The starting design is a 92-residue helical minibinder that sits against the Rho-binding antiterminator from Flammeovirgaceae.

Target sequence: MDKIYQPINCSLYDYLEAAITKNETVQLLISVQEEKEQEIISKFKDLFTKKGEEFLVLENGSTIRLDQILFLNGINFKAQNYCSF

Starting binder: SKKEAIKRMKELIKLLKKYSPSDPKVRAILIEVAEILRYIRDHFSEEADIYYQRLKHFLKKLKKSKDLFLMIMAVRFARRAAKDVIEDLEEQ

Backbone model:
Amino acid sequence: MDKIYQPINCSLYDYLEAAITKNETVQLLISVQEEKEQEIISKFKDLFTKKGEEFLVLENGSTIRLDQILFLNGINFKAQNYCSF
Amino acid sequence: SKKEAIKRMKELIKLLKKYSPSDPKVRAILIEVAEILRYIRDHFSEEADIYYQRLKHFLKKLKKSKDLFLMIMAVRFARRAAKDVIEDLEEQ
């Protein structure tokens, strides 16, 4: 992923935290490469941040950067304003 | 200083492990974590702003709700944020 990281909105982040805490299976649609999309159905292990970029760890140990997420369970969250000031 | 902020953050992580999320002391601990994140953002790493903003968001929700589940999520986030920030700072 070579684009500048764009933080996801806080509501989406809260959903990911809740899914980890509740050990829920979530359907994701993610952007993988220029205009390509991938559906993932997984439980989530963890979140982490490295040098200002945020990552989701899937049950199988693979990671995705949070701004790759297009939809969570079919719901589109706007990523332009990650938390209200 | 950077060294003092890291030391205090490590102490706060220990406190978050010591107390139950239902303990009334935990909100004060989360607030102090947020203050240190703001300090780190302002002086050492603008990248810490994302940790600060997300913790601030949790704290705003916790003012409106005494939901234990929300407190559990906030504590989990704060421990992760503190650990990740310390690691980022120590790599410099």

Binder helix 3 touches the target's loops near both chain ends, as well as target Tyr13, Asp14 and Glu54. Binder helix 4 lies across the target helix bearing Glu17 and Thr21 and the strand from Asp46 to Lys50. All structures and outcomes here are model predictions, so experiments could tell a different story. Each round modifies the binder and is judged against the best design so far.

## Round 1: position 47

Tighter or looser binding after p.Glu47Lys?

Prediction: Tighter. In helix 3, the glutamate rests against target Lys51 and Gly52, while the lysine keeps only Lys51. Binder Arg76 also leaves target Thr21, so the contacts do not explain the gain. The substitution is carried forward.

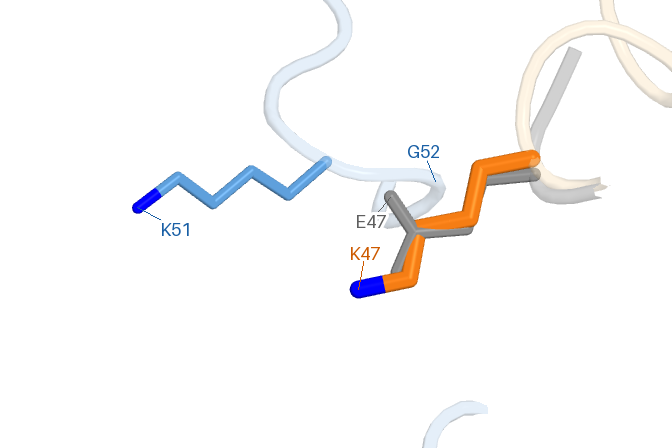
Binder p.Glu47Lys near target Lys51 and Gly52, with the old side chain gray, the new one orange and target residues blue. Only one of the repeated predictions is pictured each time, with dashes for its possible hydrogen bonds; a bond that most other predictions lack is treated as absent in the text.

## Round 2: position 61

Is the p.Lys61Tyr variant worth synthesizing for tighter binding?

Prediction: No, it probably binds worse. This helix 3 lysine forms a salt bridge with target Asp14, whereas tyrosine only grazes target Ser11. Losing the charge pair likely outweighs a new contact between binder Lys60 and target Phe85.

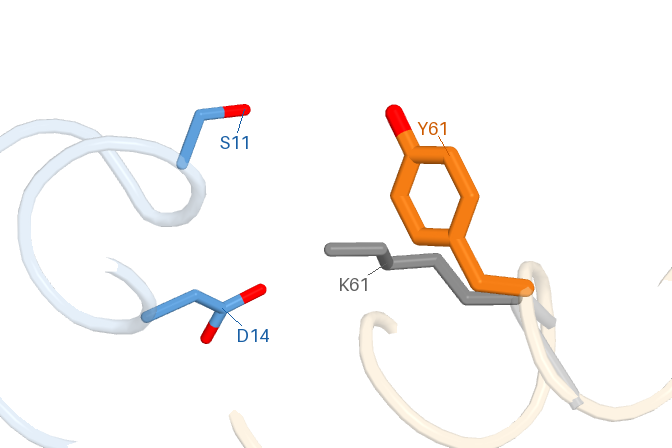
Binder p.Lys61Tyr with target Ser11 and Asp14.

## Round 3: position 54

How does p.Arg54Glu affect binding?

Prediction: Negative, and strongly so. The helix 3 arginine hydrogen-bonds to the backbone of target Ile8, lies against target Tyr13 and pairs with target Glu54. The variant has no reliable pose. Glutamate cannot donate that hydrogen bond and would presumably repel the target's acid.

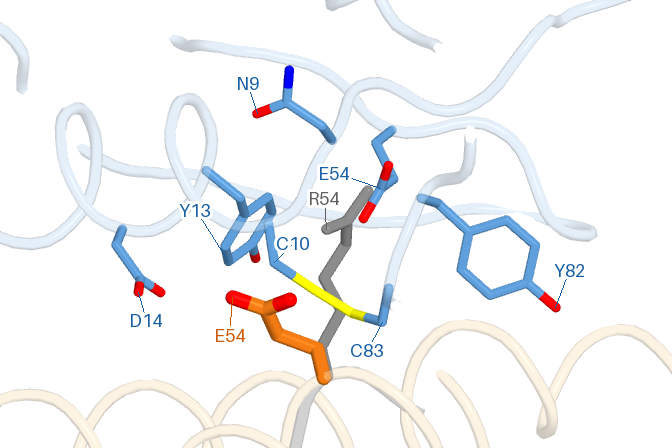
Binder p.Arg54Glu, overlaid on the earlier pose, near target Tyr13, Asp14 and Glu54.

## Round 4: position 69

Would p.Phe69Leu hurt how this binder sticks?

Prediction: Yes, it is expected to hurt. From helix 4, phenylalanine covers target Ala18, Thr21 and Lys22, but leucine reaches only Thr21, suggesting that this patch suits a broad ring. Binder Arg76 gains a hydrogen bond, while Asp84, Asp88 and Glu91 on the same helix lose polar links to the target.

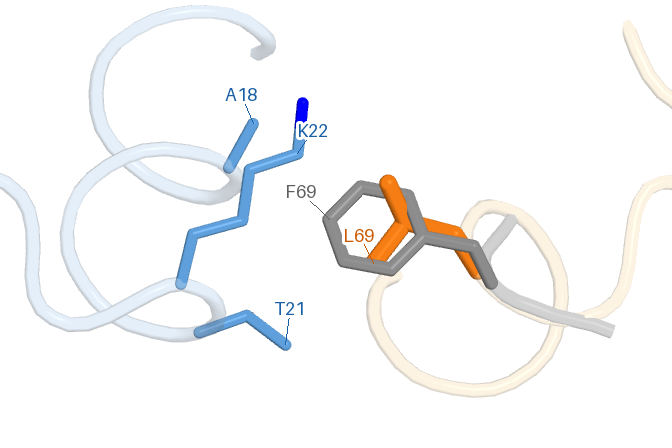
Binder p.Phe69Leu with target Ala18, Thr21 and Lys22.

## Round 5: position 73

Assume p.Met73His is introduced. Is binding predicted to drop?

Prediction: Yes, it drops. Methionine in helix 4 nestles against target Glu17 and Ala18. Histidine just brushes target Thr21, and contacts shift along both binding helices. A polar ring may fit here less well than a nonpolar chain.

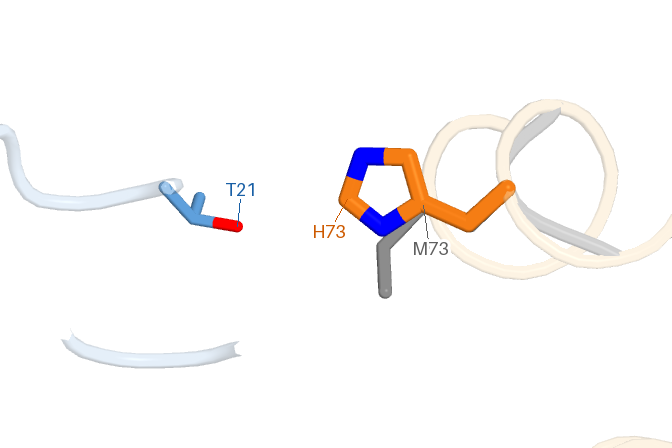
Binder p.Met73His near target Thr21, with the old binder overlaid on the new pose.

## Round 6: position 50

Would p.Ile50Ala strengthen the binder's grip?

Prediction: No, it weakens the grip greatly. The helix 3 isoleucine sits against target Pro7, Glu54 and Tyr82. With alanine, no convincing placement emerges, probably because a lone methyl group leaves that space unfilled.

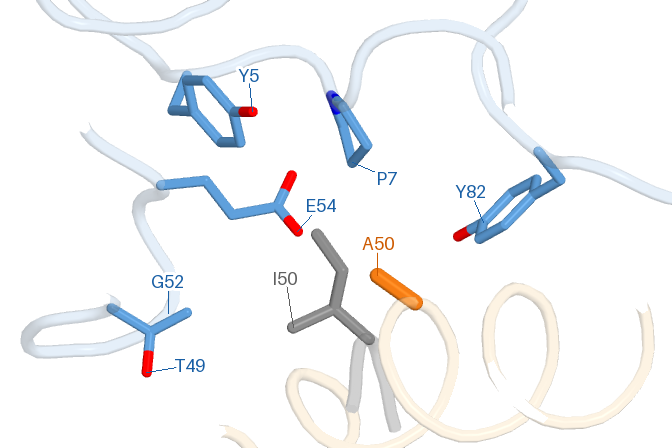
Binder p.Ile50Ala with target Pro7, Glu54 and Tyr82.

## Round 7: position 80

Tighter or looser binding after p.Arg80Phe?

Prediction: Much looser. This helix 4 arginine bridges to target Glu17 and Asp46, hydrogen-bonds to the target's Leu47 backbone and leans on target Phe48. The variant's placement is uncertain. A bulky, uncharged ring seems poorly suited to this acidic site.

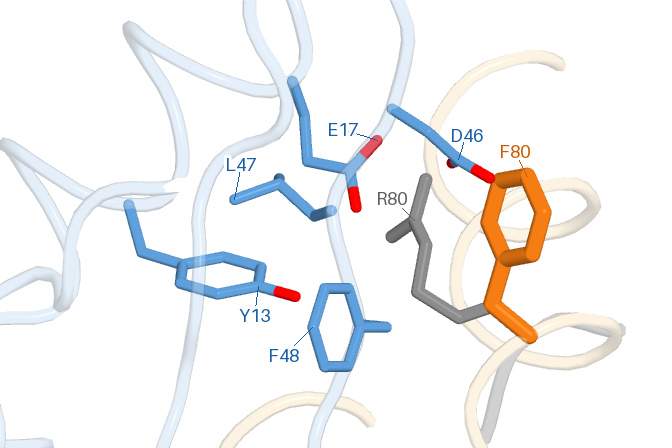
Binder p.Arg80Phe, overlaid on the earlier pose, near target Glu17, Asp46 and Phe48.

## Round 8: position 80

If tighter binding is the goal, is p.Arg80Thr worth making?

Prediction: No, it likely binds worse, though it suffers less than the phenylalanine variant. Threonine still touches target Phe48 but loses arginine's salt bridges and backbone hydrogen bond. A small residue may be easier to accommodate, yet it supplies no charge.

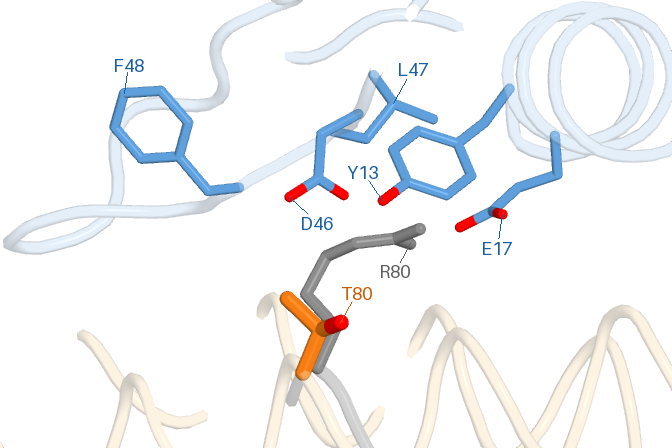
Binder p.Arg80Thr with target Glu17, Asp46, Leu47 and Phe48.

## Round 9: position 84

What is the effect of p.Asp84Lys on binding?

Prediction: Strongly negative. The helix 4 aspartate hydrogen-bonds to the backbone of target Thr49, and the lysine variant cannot be placed with confidence. Lysine's side chain cannot accept a hydrogen bond and may be repelled by target Lys50 and Lys51.

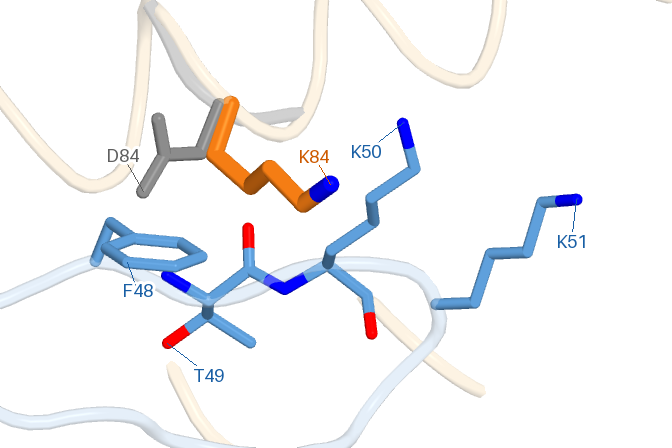
Binder p.Asp84Lys, overlaid on the earlier pose, near target Thr49, Lys50 and Lys51.

## Round 10: positions 47, 49, 58 and 80

Would p.Lys47Arg, p.Asp49Asn, p.Phe58Tyr and p.Arg80His together hurt binding?

Prediction: Yes, the set is expected to hurt. In helix 3, binder Arg47 adds contact with target Gly52, and binder Tyr58 settles against target Tyr13 and Glu17, where phenylalanine makes only glancing contact with Asp14 and Glu17. However, binder Asn49 lacks the hydrogen bond to target Tyr82, and binder His80 merely skims the strand, without arginine's salt bridges. Those losses are plausible causes, but this round cannot separate the substitutions.

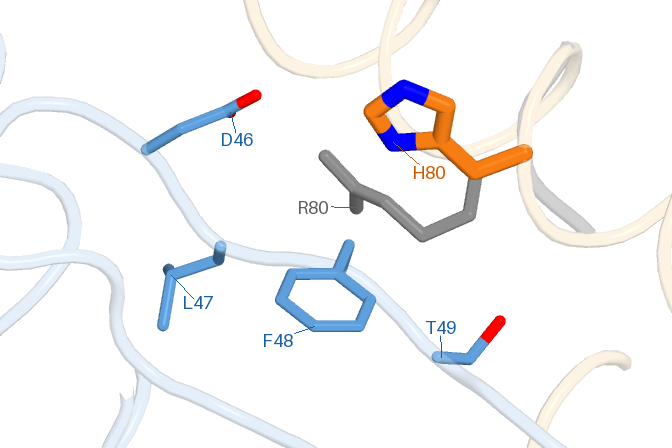
Binder p.Arg80His near target Asp46 to Thr49, with the old binder overlaid on the new pose.

## Round 11: position 49

Suppose p.Asp49Asn is introduced alone. Is binding predicted to fall?

Prediction: Yes, it falls. Aspartate hydrogen-bonds to target Tyr82, while the similarly sized asparagine holds no lasting contact. The charged carboxylate is probably the better partner, and its loss may contribute to the round 10 result.

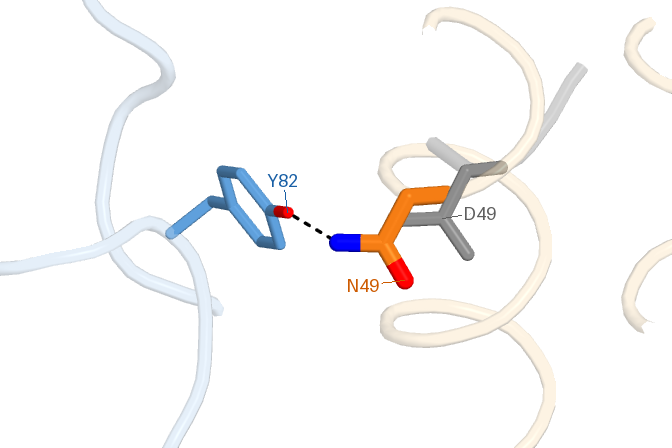
Binder p.Asp49Asn with target Tyr82.

## Round 12: position 88

Would p.Asp88Glu strengthen the hold on the target?

Prediction: No, it weakens it. Near the end of helix 4, aspartate hydrogen-bonds to the backbone of target Lys51. Glutamate makes no consistent contact, and binder Asp84 and Glu91 lose their links to target Thr49 and Lys50. The charge is unchanged, so length appears to matter.

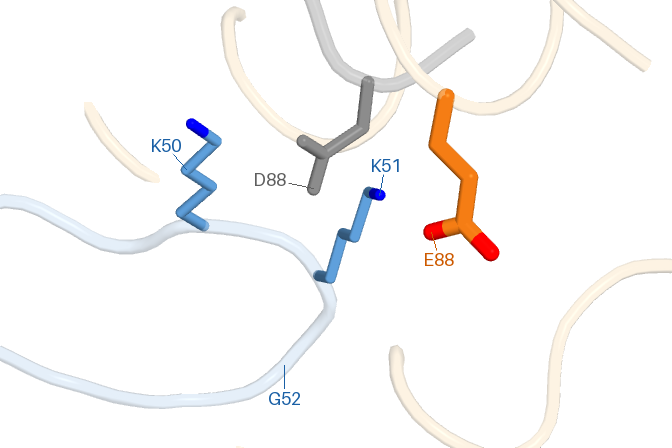
Binder p.Asp88Glu with target Lys50, Lys51 and Gly52.

## Round 13: position 54

Tighter or looser binding after p.Arg54Val?

Prediction: Far looser. Arginine's links to target Ile8, Tyr13 and Glu54 give way to an uncertain pose. Valine is neutral, so repulsion alone cannot explain both results at this position. The site seems to need arginine's reach, charge and hydrogen-bond donors.

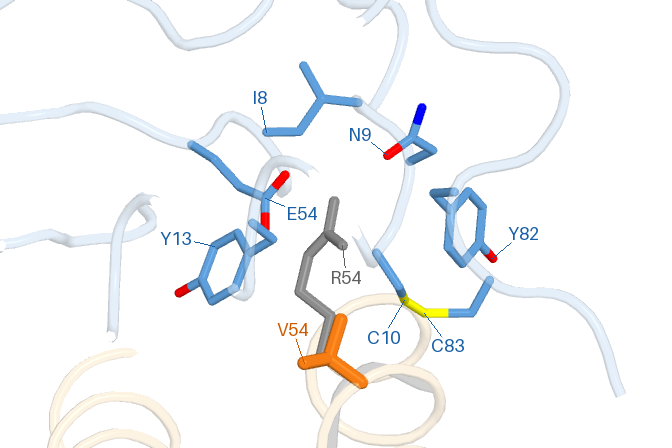
Binder p.Arg54Val, overlaid on the earlier pose, near target Ile8, Tyr13 and Glu54.

## Round 14: position 49

Is p.Asp49Ala worth synthesizing for a tighter binder?

Prediction: No, it probably binds worse. Alanine gives up the hydrogen bond to target Tyr82, and binder Asp84 and Asp88 lose their backbone bonds to the target. Like asparagine, it points to the value of a carboxylate here.

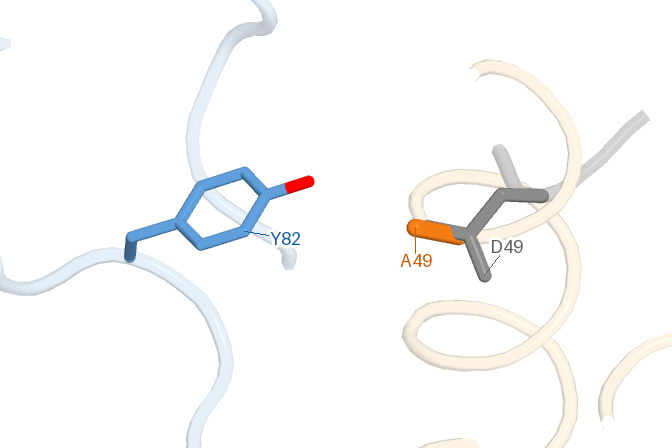
Binder p.Asp49Ala with target Tyr82.

## Round 15: position 51

What does p.Tyr51Gln do to binding?

Prediction: Positive. Both side chains rest on target Thr49 from helix 3, and binder Asp88 gains contact with target Lys50. The slimmer glutamine may let the binder settle against the strand more easily. The substitution is carried forward.

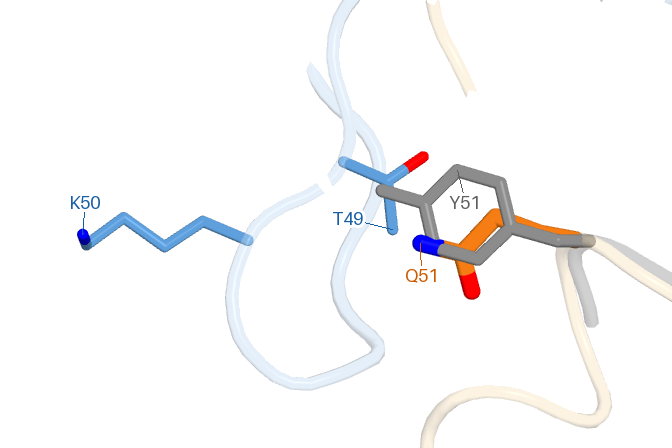
Binder p.Tyr51Gln with target Thr49 and Lys50.

## Round 16: positions 10, 50, 58 and 73

Would p.Lys10Arg, p.Ile50Val, p.Phe58Lys and p.Met73Ile together hurt binding?

Prediction: No, they should help. Binder position 10, in helix 1, stays clear of the target. Binder Val50 keeps target Gly52 and Glu54 but loses Pro7, and binder Ile73 keeps target Glu17 but loses Ala18. Binder position 58 trades packing against target Asp14 for a salt bridge to Glu17, while binder Arg80 lets go of target Glu17 and Leu47. The new charge pair may help, but no substitution can be credited alone. All four are carried forward.

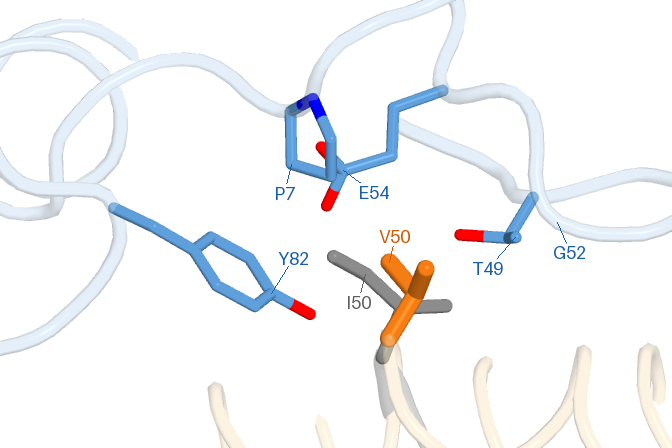
Binder p.Ile50Val with target Pro7, Gly52 and Glu54.

## Round 17: position 60

Assume p.Lys60Ser is introduced. Is binding predicted to drop?

Prediction: No, it stays about level. The helix 3 lysine touches target Phe85 and hydrogen-bonds to its backbone, whereas serine has no stable contact. This link to the target's last residue apparently adds little. The substitution is not kept.

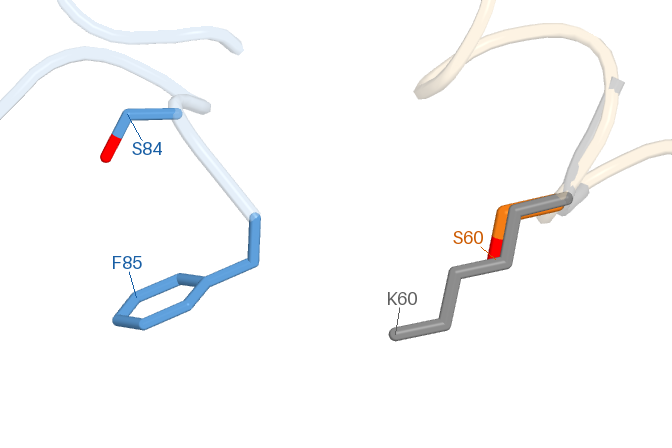
Binder p.Lys60Ser with target Ser84 and Phe85.

## What this target wants

The best design comes from round 16 and carries p.Lys10Arg, p.Glu47Lys, p.Ile50Val, p.Tyr51Gln, p.Phe58Lys and p.Met73Ile. It is predicted to bind far better than the start, with a confidently modelled interface.

Final binder: SKKEAIKRMRELIKLLKKYSPSDPKVRAILIEVAEILRYIRDHFSEKADVQYQRLKHKLKKLKKSKDLFLMIIAVRFARRAAKDVIEDLEEQ

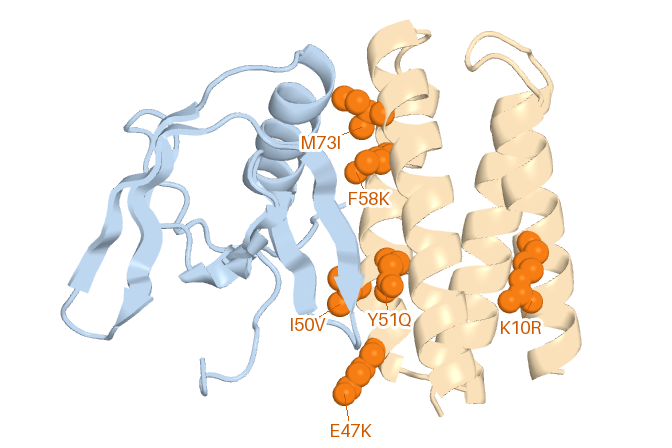
The final complex, with the target pale blue, the binder pale orange and side chains that differ from the start as orange spheres.

The predictions favor positive binder residues facing the target's acids: above all Arg54 at target Glu54 and Arg80 at target Asp46, supported by Lys61 at target Asp14. They favor aspartates at binder positions 84 and 88, against the backbone of target Thr49 and Lys51, and at 49, which bonds to target Tyr82 in earlier designs.

For packing, the binder does best with a branched nonpolar residue at 50, phenylalanine at 69 and a nonpolar chain at 73. Lys47 and Gln51 each improve predicted binding, while Lys58, Val50 and Ile73 have support only as part of a group. Binder position 60 tolerates serine.

The predictions argue most strongly against replacing binder Arg54 or Arg80, reversing the charge at 84 or shrinking position 50 to alanine. Even conservative changes, such as asparagine at 49 or glutamate at 88, carry a predicted cost.